The target was a Bet v I/Major latex protein domain-containing protein from Jatropha curcas.

Target sequence: MAALIRENEVATAISPEKMFKVFVLEDSIIIPKIIPVIKSIEIIEGNGGPGTIKKTTFVEGSEVKYVKNRIDAIDKDNFIHNYTTIEGALWSDTLEKISYEIKLVPASNGGSIAKSVSKYYAKGDAKIDEEQIKAGEQQILTMFKVIETYLLANPDAY

Starting binder sequence: GKPEIEVEAKDVRSALALDVPEDAIVKFEIVVEKKDAKLLGAQLKLLQLMFSNKIKVKSYEEDGKVVFKVRPKKKFVKYVARQAGVKVN

Backbone model:
């Protein structure tokens, strides 16, 4: 299956340990407290390891009602989190799935570099519009910036 | 015309307390210190994106503070309040 591939890097002053805790290990507890549009993150299948499916539910009135993400790989020691969005994205009529491969690399200032490879898989012969991808990337980045801003303003919170 | 109830509230607490229809537009201001504006602005921007811009937000700086003018429907005021640090049950 051919995929459109996007690569991104985001530098942050947040340590790789805290980034992994907040976004991966304790996201179901932490993320809904920081991001008001996220009502819940729930494990609906599995135990937190590879094969686990997490459902993120957004509040009523949101354009995106929910997404389901399957954990493909998780490695706490190397800060690796690979997952696939398998259901619920706004453009699910043109995409079958989106896979993400994420690694957090320690930075010299005590922060992290989040390196990501995103693979967008079209349904059948559907054409993937790069402007739609950029819009989705803007939403993800905005969500990250909210969490980053919160953590920098509240260094002892988590 | 269409029923377009718009009311003004002094602040987020007053907006939460208003006895108005859930579809009414509630206009109010949130005033924060400059140091707090970055987080609130980012959170309000996310709300705008996720609600297809049905929550309108404008901001400007005044006397070393940042003023956010917001126009959510009454039913969404609680999500704005959570970002402003106001407890909602």
């Amino acid at each position: 299956m051919a995929a459109l591939i996007r690569e991104n890097e985001v530098a942050t002053a947040i340590s790789p340990e805290k980034m992994f805790k907040v976004f991966v290990l304790e996201d179901s507890i932490i993320i809904p407290k920081i991001i008001p549009v996220i009502k819940s993150i729930e494990i609906i299948e599995g135990n937190g390891g590879p094969g686990t499916i997490k459902k993120t539910t957004f509040v009523e009135g949101s354009e995106v009602k929910y997404v389901k993400n399957r954990i493909d790989a998780i490695d706490k020691d190397n800060f690796i989190h690979n997952y696939t969005t398998i259901e619920g994205a706004l453009w699910s009529d043109t995409l079958e799935k989106i896979s993400y491969e994420i690694k957090l690399v320690p930075a010299s200032n005590g922060g992290s570099i989040a390196k990501s490879v995103s693979k967008y898989y079209a349904k059948g012969d559907a054409k993937i519009d790069e402007e739609q991808i950029k819009a989705g990337e803007q939403q993800i980045l905005t969500m990250f910036k909210v969490i980053e801003t919160y953590l920098l303003a509240n260094p002892d919170a988590y | 015309g269409k029923p377009e109830i718009e009311v003004e509230a002094k602040d987020v607490r007053s907006a939460l307390a208003l006895d108005v229809p859930e579809d009414a537009i509630v206009k109010f201001e949130i005033v924060v210190e400059k140091k707090d504006a970055k987080l609130l602005g980012a959170q309000l921007k996310l709300l705008q994106l996720m609600f297809s811009n049905k929550i309108k937000v404008k901001s400007y700086e005044e006397d070393g503070k940042v003023v956010f003018k917001v126009r959510p429907k009454k039913k969404f005021v609680k999500y704005v309040a959570r970002q402003a640090g106001v407890k909602v049950n």

All structures and binding outcomes here were computed predictions, and none was checked by experiment.

The first variant made the swap Q43D in the binder's second helix, where Gln43 lay against the target's Val146. The predicted verdict was greatly reduced binding. No reliable bound arrangement emerged, so there were no new contacts to inspect. A short, charged aspartate may have been a poor neighbor for the nonpolar valine.

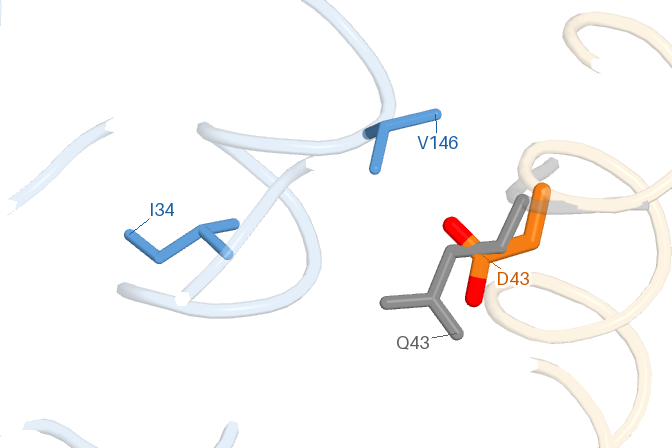
Q43D near the target's Ile34 and Val146, with the old side chain gray, the new one orange and target residues blue. Each close-up shows one of several predicted models, with close polar atoms joined by dashes; the text counts only contacts that most of the models share.

Next came L49M and K54R. The binder's Leu49 rested on the target's Thr142, while Lys54, in the following loop, grazed Glu63. This form was predicted to perform on a par with the incumbent, still the starting design. Methionine also reached the target's Gln138 and Gln139, and arginine hydrogen-bonded to the backbone of Gly61. The extra contacts brought no evident net gain, and neither swap was kept.

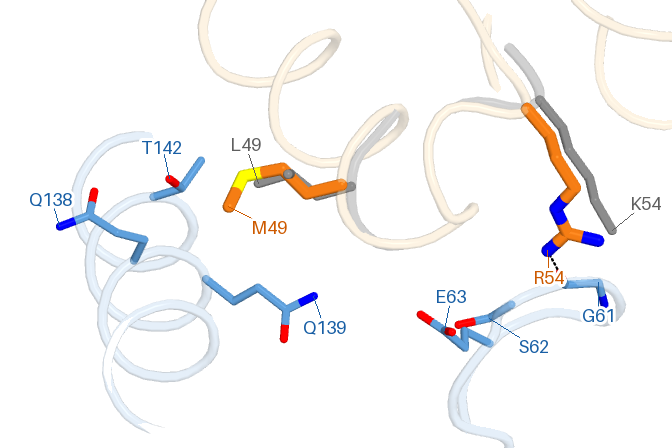
L49M and K54R with the target's Gly61, Ser62, Glu63, Gln138, Gln139 and Thr142.

L39R replaced a second-helix leucine that sat against the target's Thr149 and Tyr150. With it introduced, predicted affinity fell. Arginine retained Thr149 but lost Tyr150, suggesting that a compact hydrocarbon covered the aromatic ring better than a long chain with a charged tip.

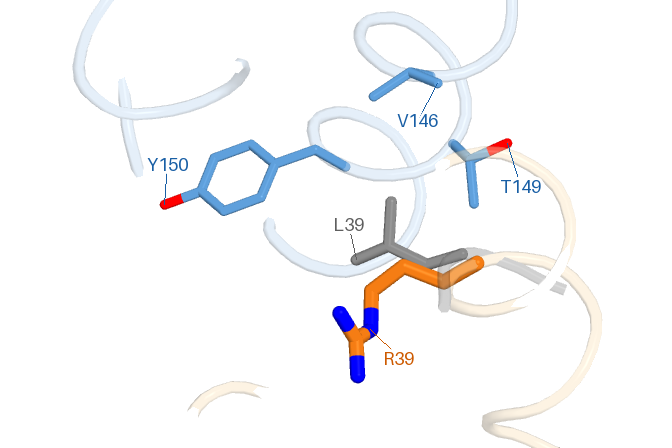
L39R beside the target's Val146, Thr149 and Tyr150.

S52G and Q83S were tried together. The binder's loop residue Ser52 hydrogen-bonded to the target's Glu63, and Gln83, in the third helix, leaned on Pro36. Recognition of the target was predicted to improve, and this variant became the incumbent. Both smaller residues only brushed their former partners, so the contacts did not explain the gain. Glycine may have relaxed the loop, or serine relieved crowding, but neither swap was tested alone.

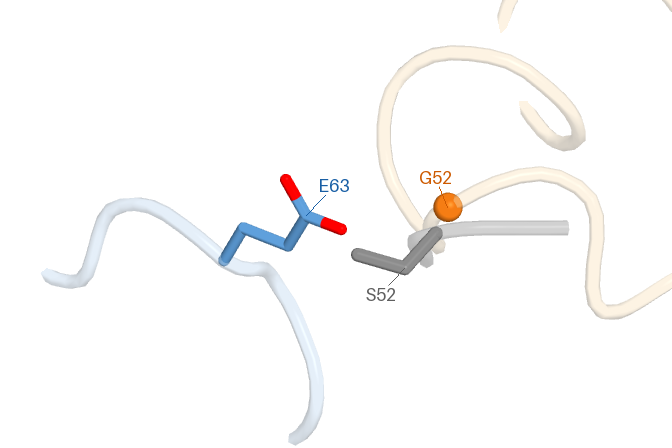
S52G next to the target's Glu63.

K38N shortened a second-helix lysine that contacted the target's Thr149. It was expected to leave binding about as it was. Asparagine scarcely reached the threonine, which suggested that this contact contributed little. Lys38 stayed.

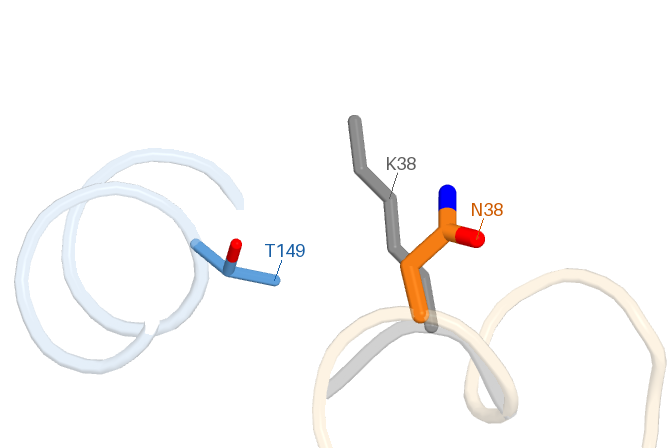
K38N beside the target's Thr149.

The next variant combined K38F, Q43G and L49Q along the second helix. In the incumbent, Lys38 touched the target's Thr149, Gln43 met Val146 and hydrogen-bonded to the Ile34 backbone, and Leu49 lay across Gln138, Gln139 and Thr142. Together the swaps shifted predicted binding very unfavorably, and the model found no convincing complex. Glycine removes a side chain and tends to destabilize helices, while glutamine is more polar than leucine. Either could have hurt, as could the new phenylalanine.

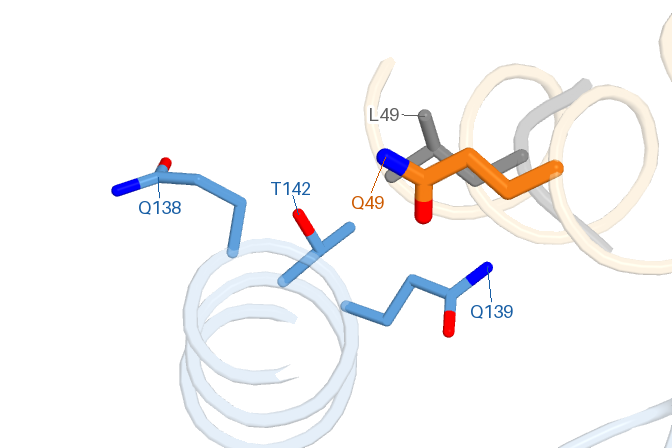
L49Q with the target's Gln138, Gln139 and Thr142.

E8D, Q43K and K87E followed. The binder's Glu8, in the first strand, and Lys87, in a loop, had no lasting contact with the target, whereas Gln43 engaged Ile34 and Val146. The computed verdict was improved binding, and all three were carried forward. Lys43 gave up the hydrogen bond but lay against the target's Pro36 and Val146, and the binder's Leu39 now reached Val146 too. Lysine's long hydrocarbon stem plausibly suited these nonpolar neighbors, although the two swaps away from the interface could also have contributed.

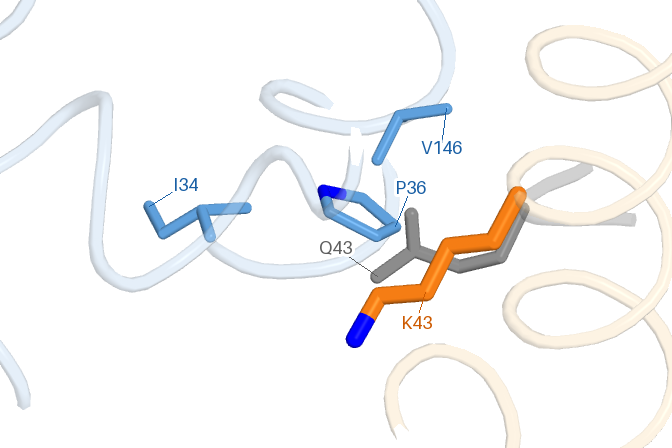
Q43K among the target's Ile34, Pro36 and Val146.

L39I and M50R altered opposite ends of the second helix. Leu39 covered the target's Val146, Thr149 and Tyr150. Met50 nestled against Val37, Phe58 and Gln139, and its backbone hydrogen-bonded to that of Glu63. This form was predicted to perform far worse than the incumbent. Isoleucine lost Val146. Arginine stayed against Val37 and Phe58, touched Ser62 and hydrogen-bonded to Gln139, but the backbone bond disappeared. The binder's Leu47 also slid from Val37 to Pro36, and its Phe76 left Gly61. Placing a charge among hydrophobic residues was a likely cost, though isoleucine's different branching may have added to it.

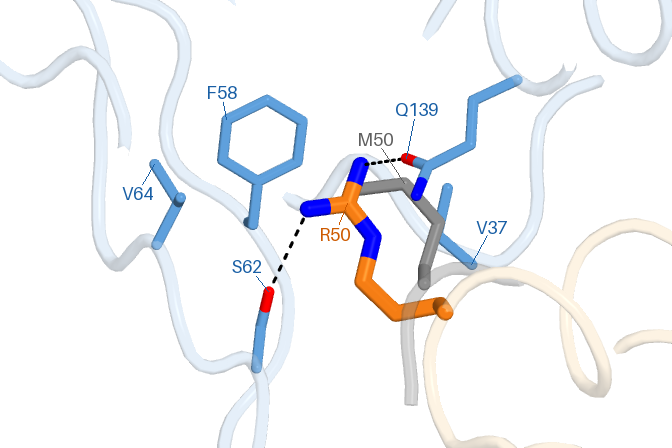
M50R with the target's Val37, Phe58, Ser62, Val64 and Gln139.

L47D changed a second-helix leucine that rested on the target's Val37. With aspartate there, modelled affinity dropped. The new residue hardly touched the valine, and the binder's Leu39 lost Val146. A carboxylate prefers water and probably could not replace leucine's cover over this nonpolar spot.

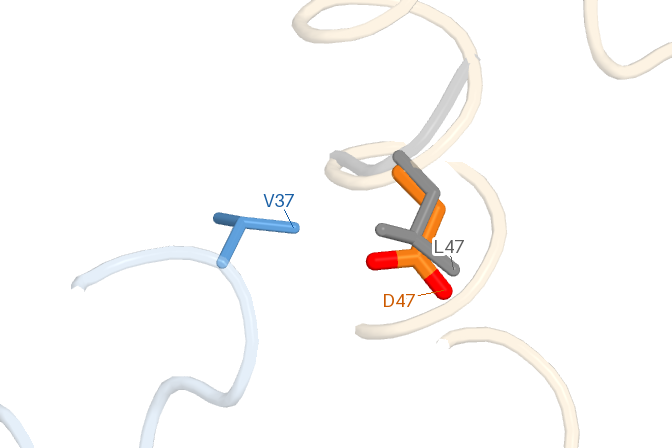
L47D beside the target's Val37.

F76G and R82F both fell in the third helix. Phe76 lay on the target's Gly61, while Arg82 contacted Pro36 and hydrogen-bonded to its backbone. Recognition was predicted to deteriorate with the pair in place. Gly76 made no consistent contact, and Phe82 kept the proline contact without the hydrogen bond. Either loss, or a helix loosened by glycine, could have been responsible.

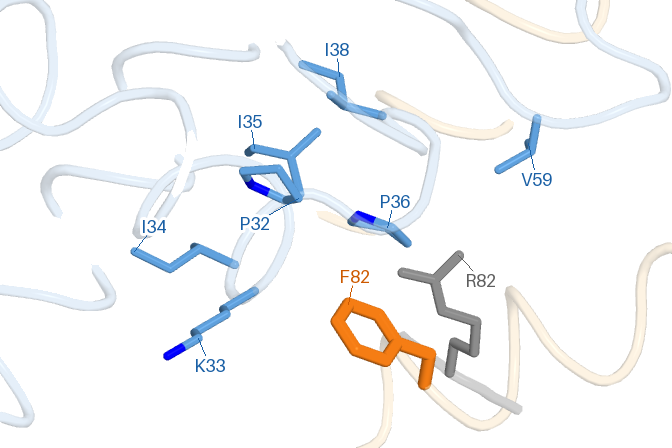
R82F near the target's Pro32, Lys33, Ile34, Ile35, Pro36, Ile38 and Val59.

Another variant brought together L39T, M50H and S83L. Leu39 still spanned the target's Val146, Thr149 and Tyr150, Met50 met Val37, Phe58, Gln139 and the Glu63 backbone, and Ser83 skimmed Pro36. The combination was expected to weaken binding. Threonine kept only a faint touch on Thr149. Histidine retained Val37 and Phe58 and hydrogen-bonded to Ser62, but lost Gln139 and the Glu63 bond. Leu83 settled on Pro36, while the binder's Lys43 lost that proline and both Leu46 and Leu47 left Val37. Making two hydrophobic positions more polar offered a plausible explanation, though the swaps could not be judged separately.

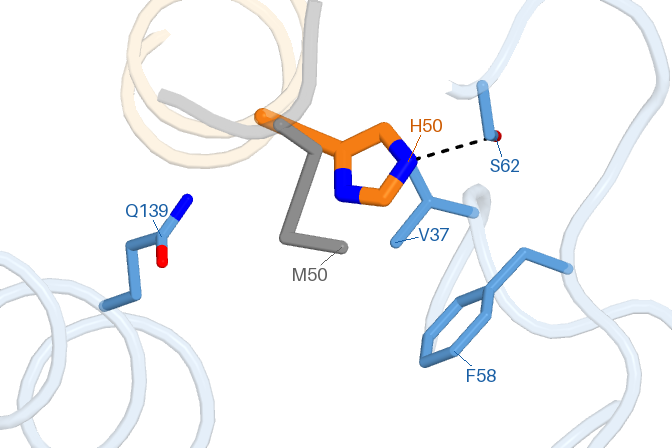
M50H with the target's Val37, Phe58, Ser62 and Gln139.

M50F then changed only that methionine, with its contacts to the target's Val37, Phe58, Gln139 and Glu63. Placed in the incumbent, it shifted predicted binding favorably and was kept. Phenylalanine preserved all those contacts, including the backbone bond, and also reached Met143. Elsewhere on the binder, Leu47 gained Pro36, Lys54 bonded to the Gly61 backbone, and Arg82 let go of Pro36. A rigid, nonpolar ring probably filled this site better than flexible methionine, without the polar groups of arginine or histidine.

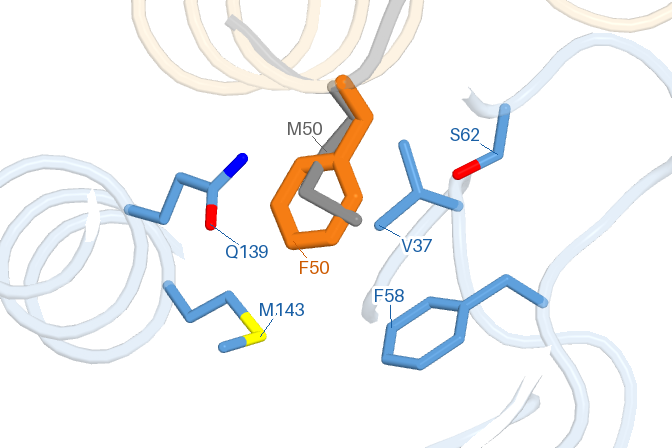
M50F among the target's Val37, Phe58, Ser62, Gln139 and Met143.

A42L enlarged a second-helix alanine that faced the target's Val146. The predicted verdict was improved binding, making this the new incumbent. Leucine held Val146 and extended to Lys145, probably burying nonpolar surface that alanine was too small to cover. The gain came despite the loss of the bond between the binder's Lys54 and the target's Gly61.

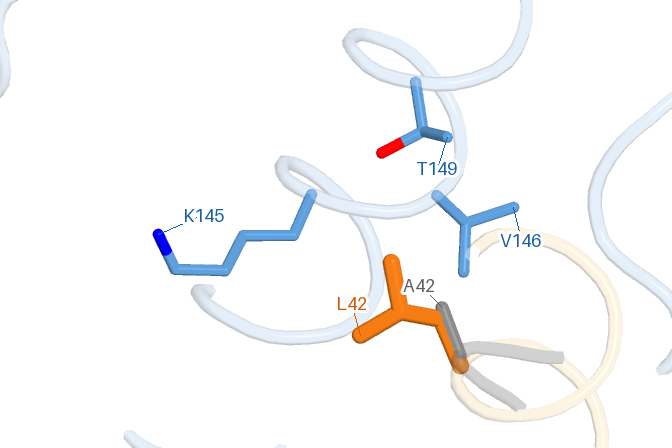
A42L beside the target's Lys145, Val146 and Thr149.

L39F and F76W introduced larger side chains where Leu39 met the target's Val146, Thr149 and Tyr150 and Phe76 met Gly61. This form was modelled to perform about as well as the incumbent. Both new rings kept the same partners, while the binder's Lys38 lost Thr149 and Leu47 moved from Pro36 to Val37. The two sites seemed to tolerate aromatic bulk without rewarding it, and the swaps were not retained.

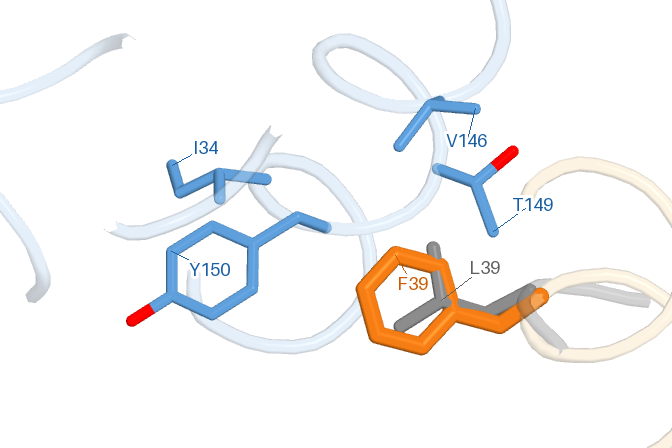
L39F with the target's Ile34, Val146, Thr149 and Tyr150.

L47Y, F50M and S83D came next. Leu47 lay on the target's Pro36, which Ser83 just grazed, and Phe50 contacted Val37, Phe58, Gln139 and the Glu63 backbone. With these swaps introduced, predicted affinity fell sharply. Yet tyrosine touched Pro36 and Val37, methionine kept the ring's partners and added Met143, and aspartate met Pro36. The binder's Arg82 lost a hydrogen bond to the Pro32 backbone, but the contacts otherwise explained little. Undoing M50F probably cost something, and crowding or charge beside the proline may have cost more.

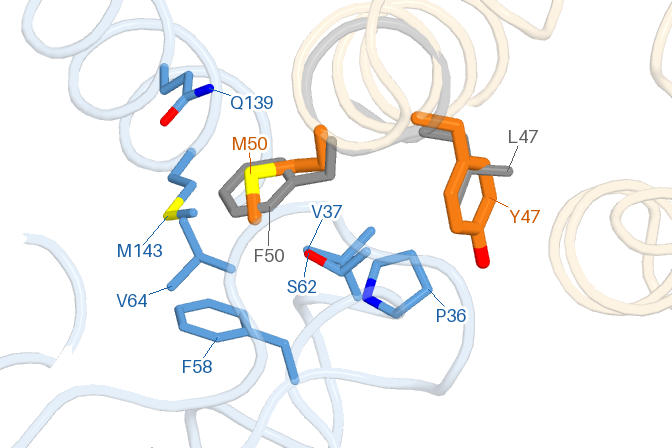
F50M and L47Y with the target's Pro36, Val37, Phe58, Ser62, Val64, Gln139 and Met143.

L46F, F51Y and S83Q were also tested together. In the second helix, Leu46 sat among the target's Ile35, Val37, Thr142 and Met143, and Phe51 lay along Val59, Gly61 and Ser62. Ser83 had its light touch on Pro36. Recognition was predicted to deteriorate severely. Phe46 kept the same neighbors and Gln83 contacted Pro36, but Tyr51 only skimmed the target. The binder's Phe50 gained Ser62 and lost its Glu63 bond, while Lys43 and Leu47 both left Pro36. Extra bulk may have nudged the helix out of place, although no single swap could be blamed.

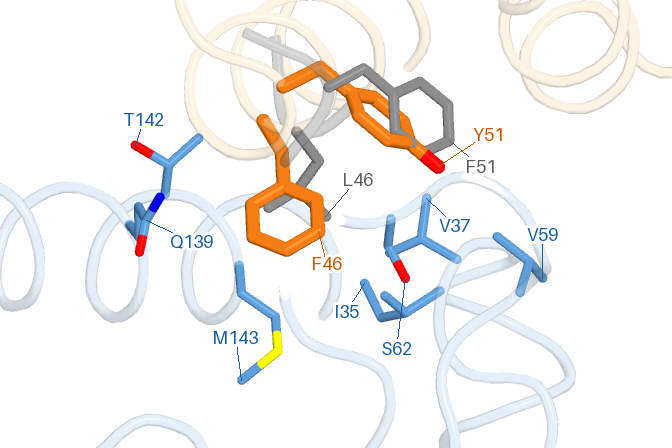
L46F and F51Y with the target's Ile35, Val37, Val59, Ser62, Gln139, Thr142 and Met143.

The best design overall was therefore the A42L variant, which carried E8D, A42L, Q43K, M50F, S52G, Q83S and K87E. It was predicted to bind far better than the start, with a confidently modelled interface.

Final binder sequence: GKPEIEVDAKDVRSALALDVPEDAIVKFEIVVEKKDAKLLGLKLKLLQLFFGNKIKVKSYEEDGKVVFKVRPKKKFVKYVARSAGVEVN

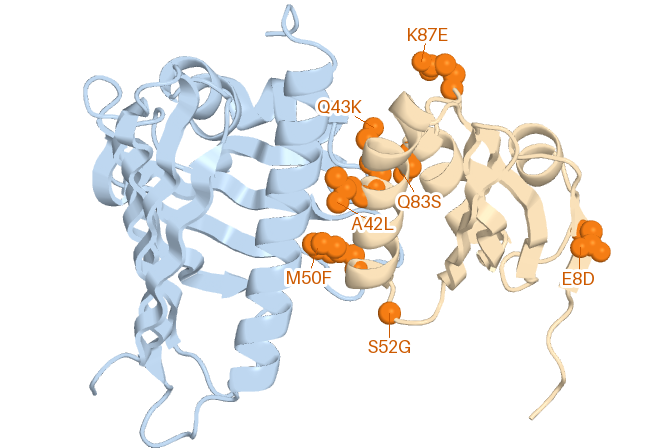
The final complex, with the target pale blue, the binder pale orange and side chains that differ from the start as orange spheres.

The predictions favored a binder whose second helix laid a largely hydrophobic face between the target's helix around Thr142 to Tyr150 and its loops around Val37 and Gly61. The clearest preferences, each from a single swap, were phenylalanine at binder position 50, against Val37 and Phe58 with its backbone bonded to Glu63, and leucine at 42, against Lys145 and Val146. Position 39 favored a sizeable nonpolar residue reaching Tyr150, and 47 favored leucine near Pro36 and Val37. Position 43 fared best with a long side chain such as lysine. Leu46, Leu49 and Phe51 completed that face, supported by Phe76, Tyr79 and Arg82 from the third helix. Small residues at 52 and 83 were favored as a pair, while Lys38 appeared to matter little.

The predictions argued against aspartate at 43 or 47 and arginine at 39. Less certainly, because these came in combinations, they also disfavored polar residues at 50, glycine at 43 or 76, and extra bulk at 46, 47, 51 or 83. Added hydrogen bonds were an unreliable guide, and close nonpolar fit generally accounted better for the predicted binding.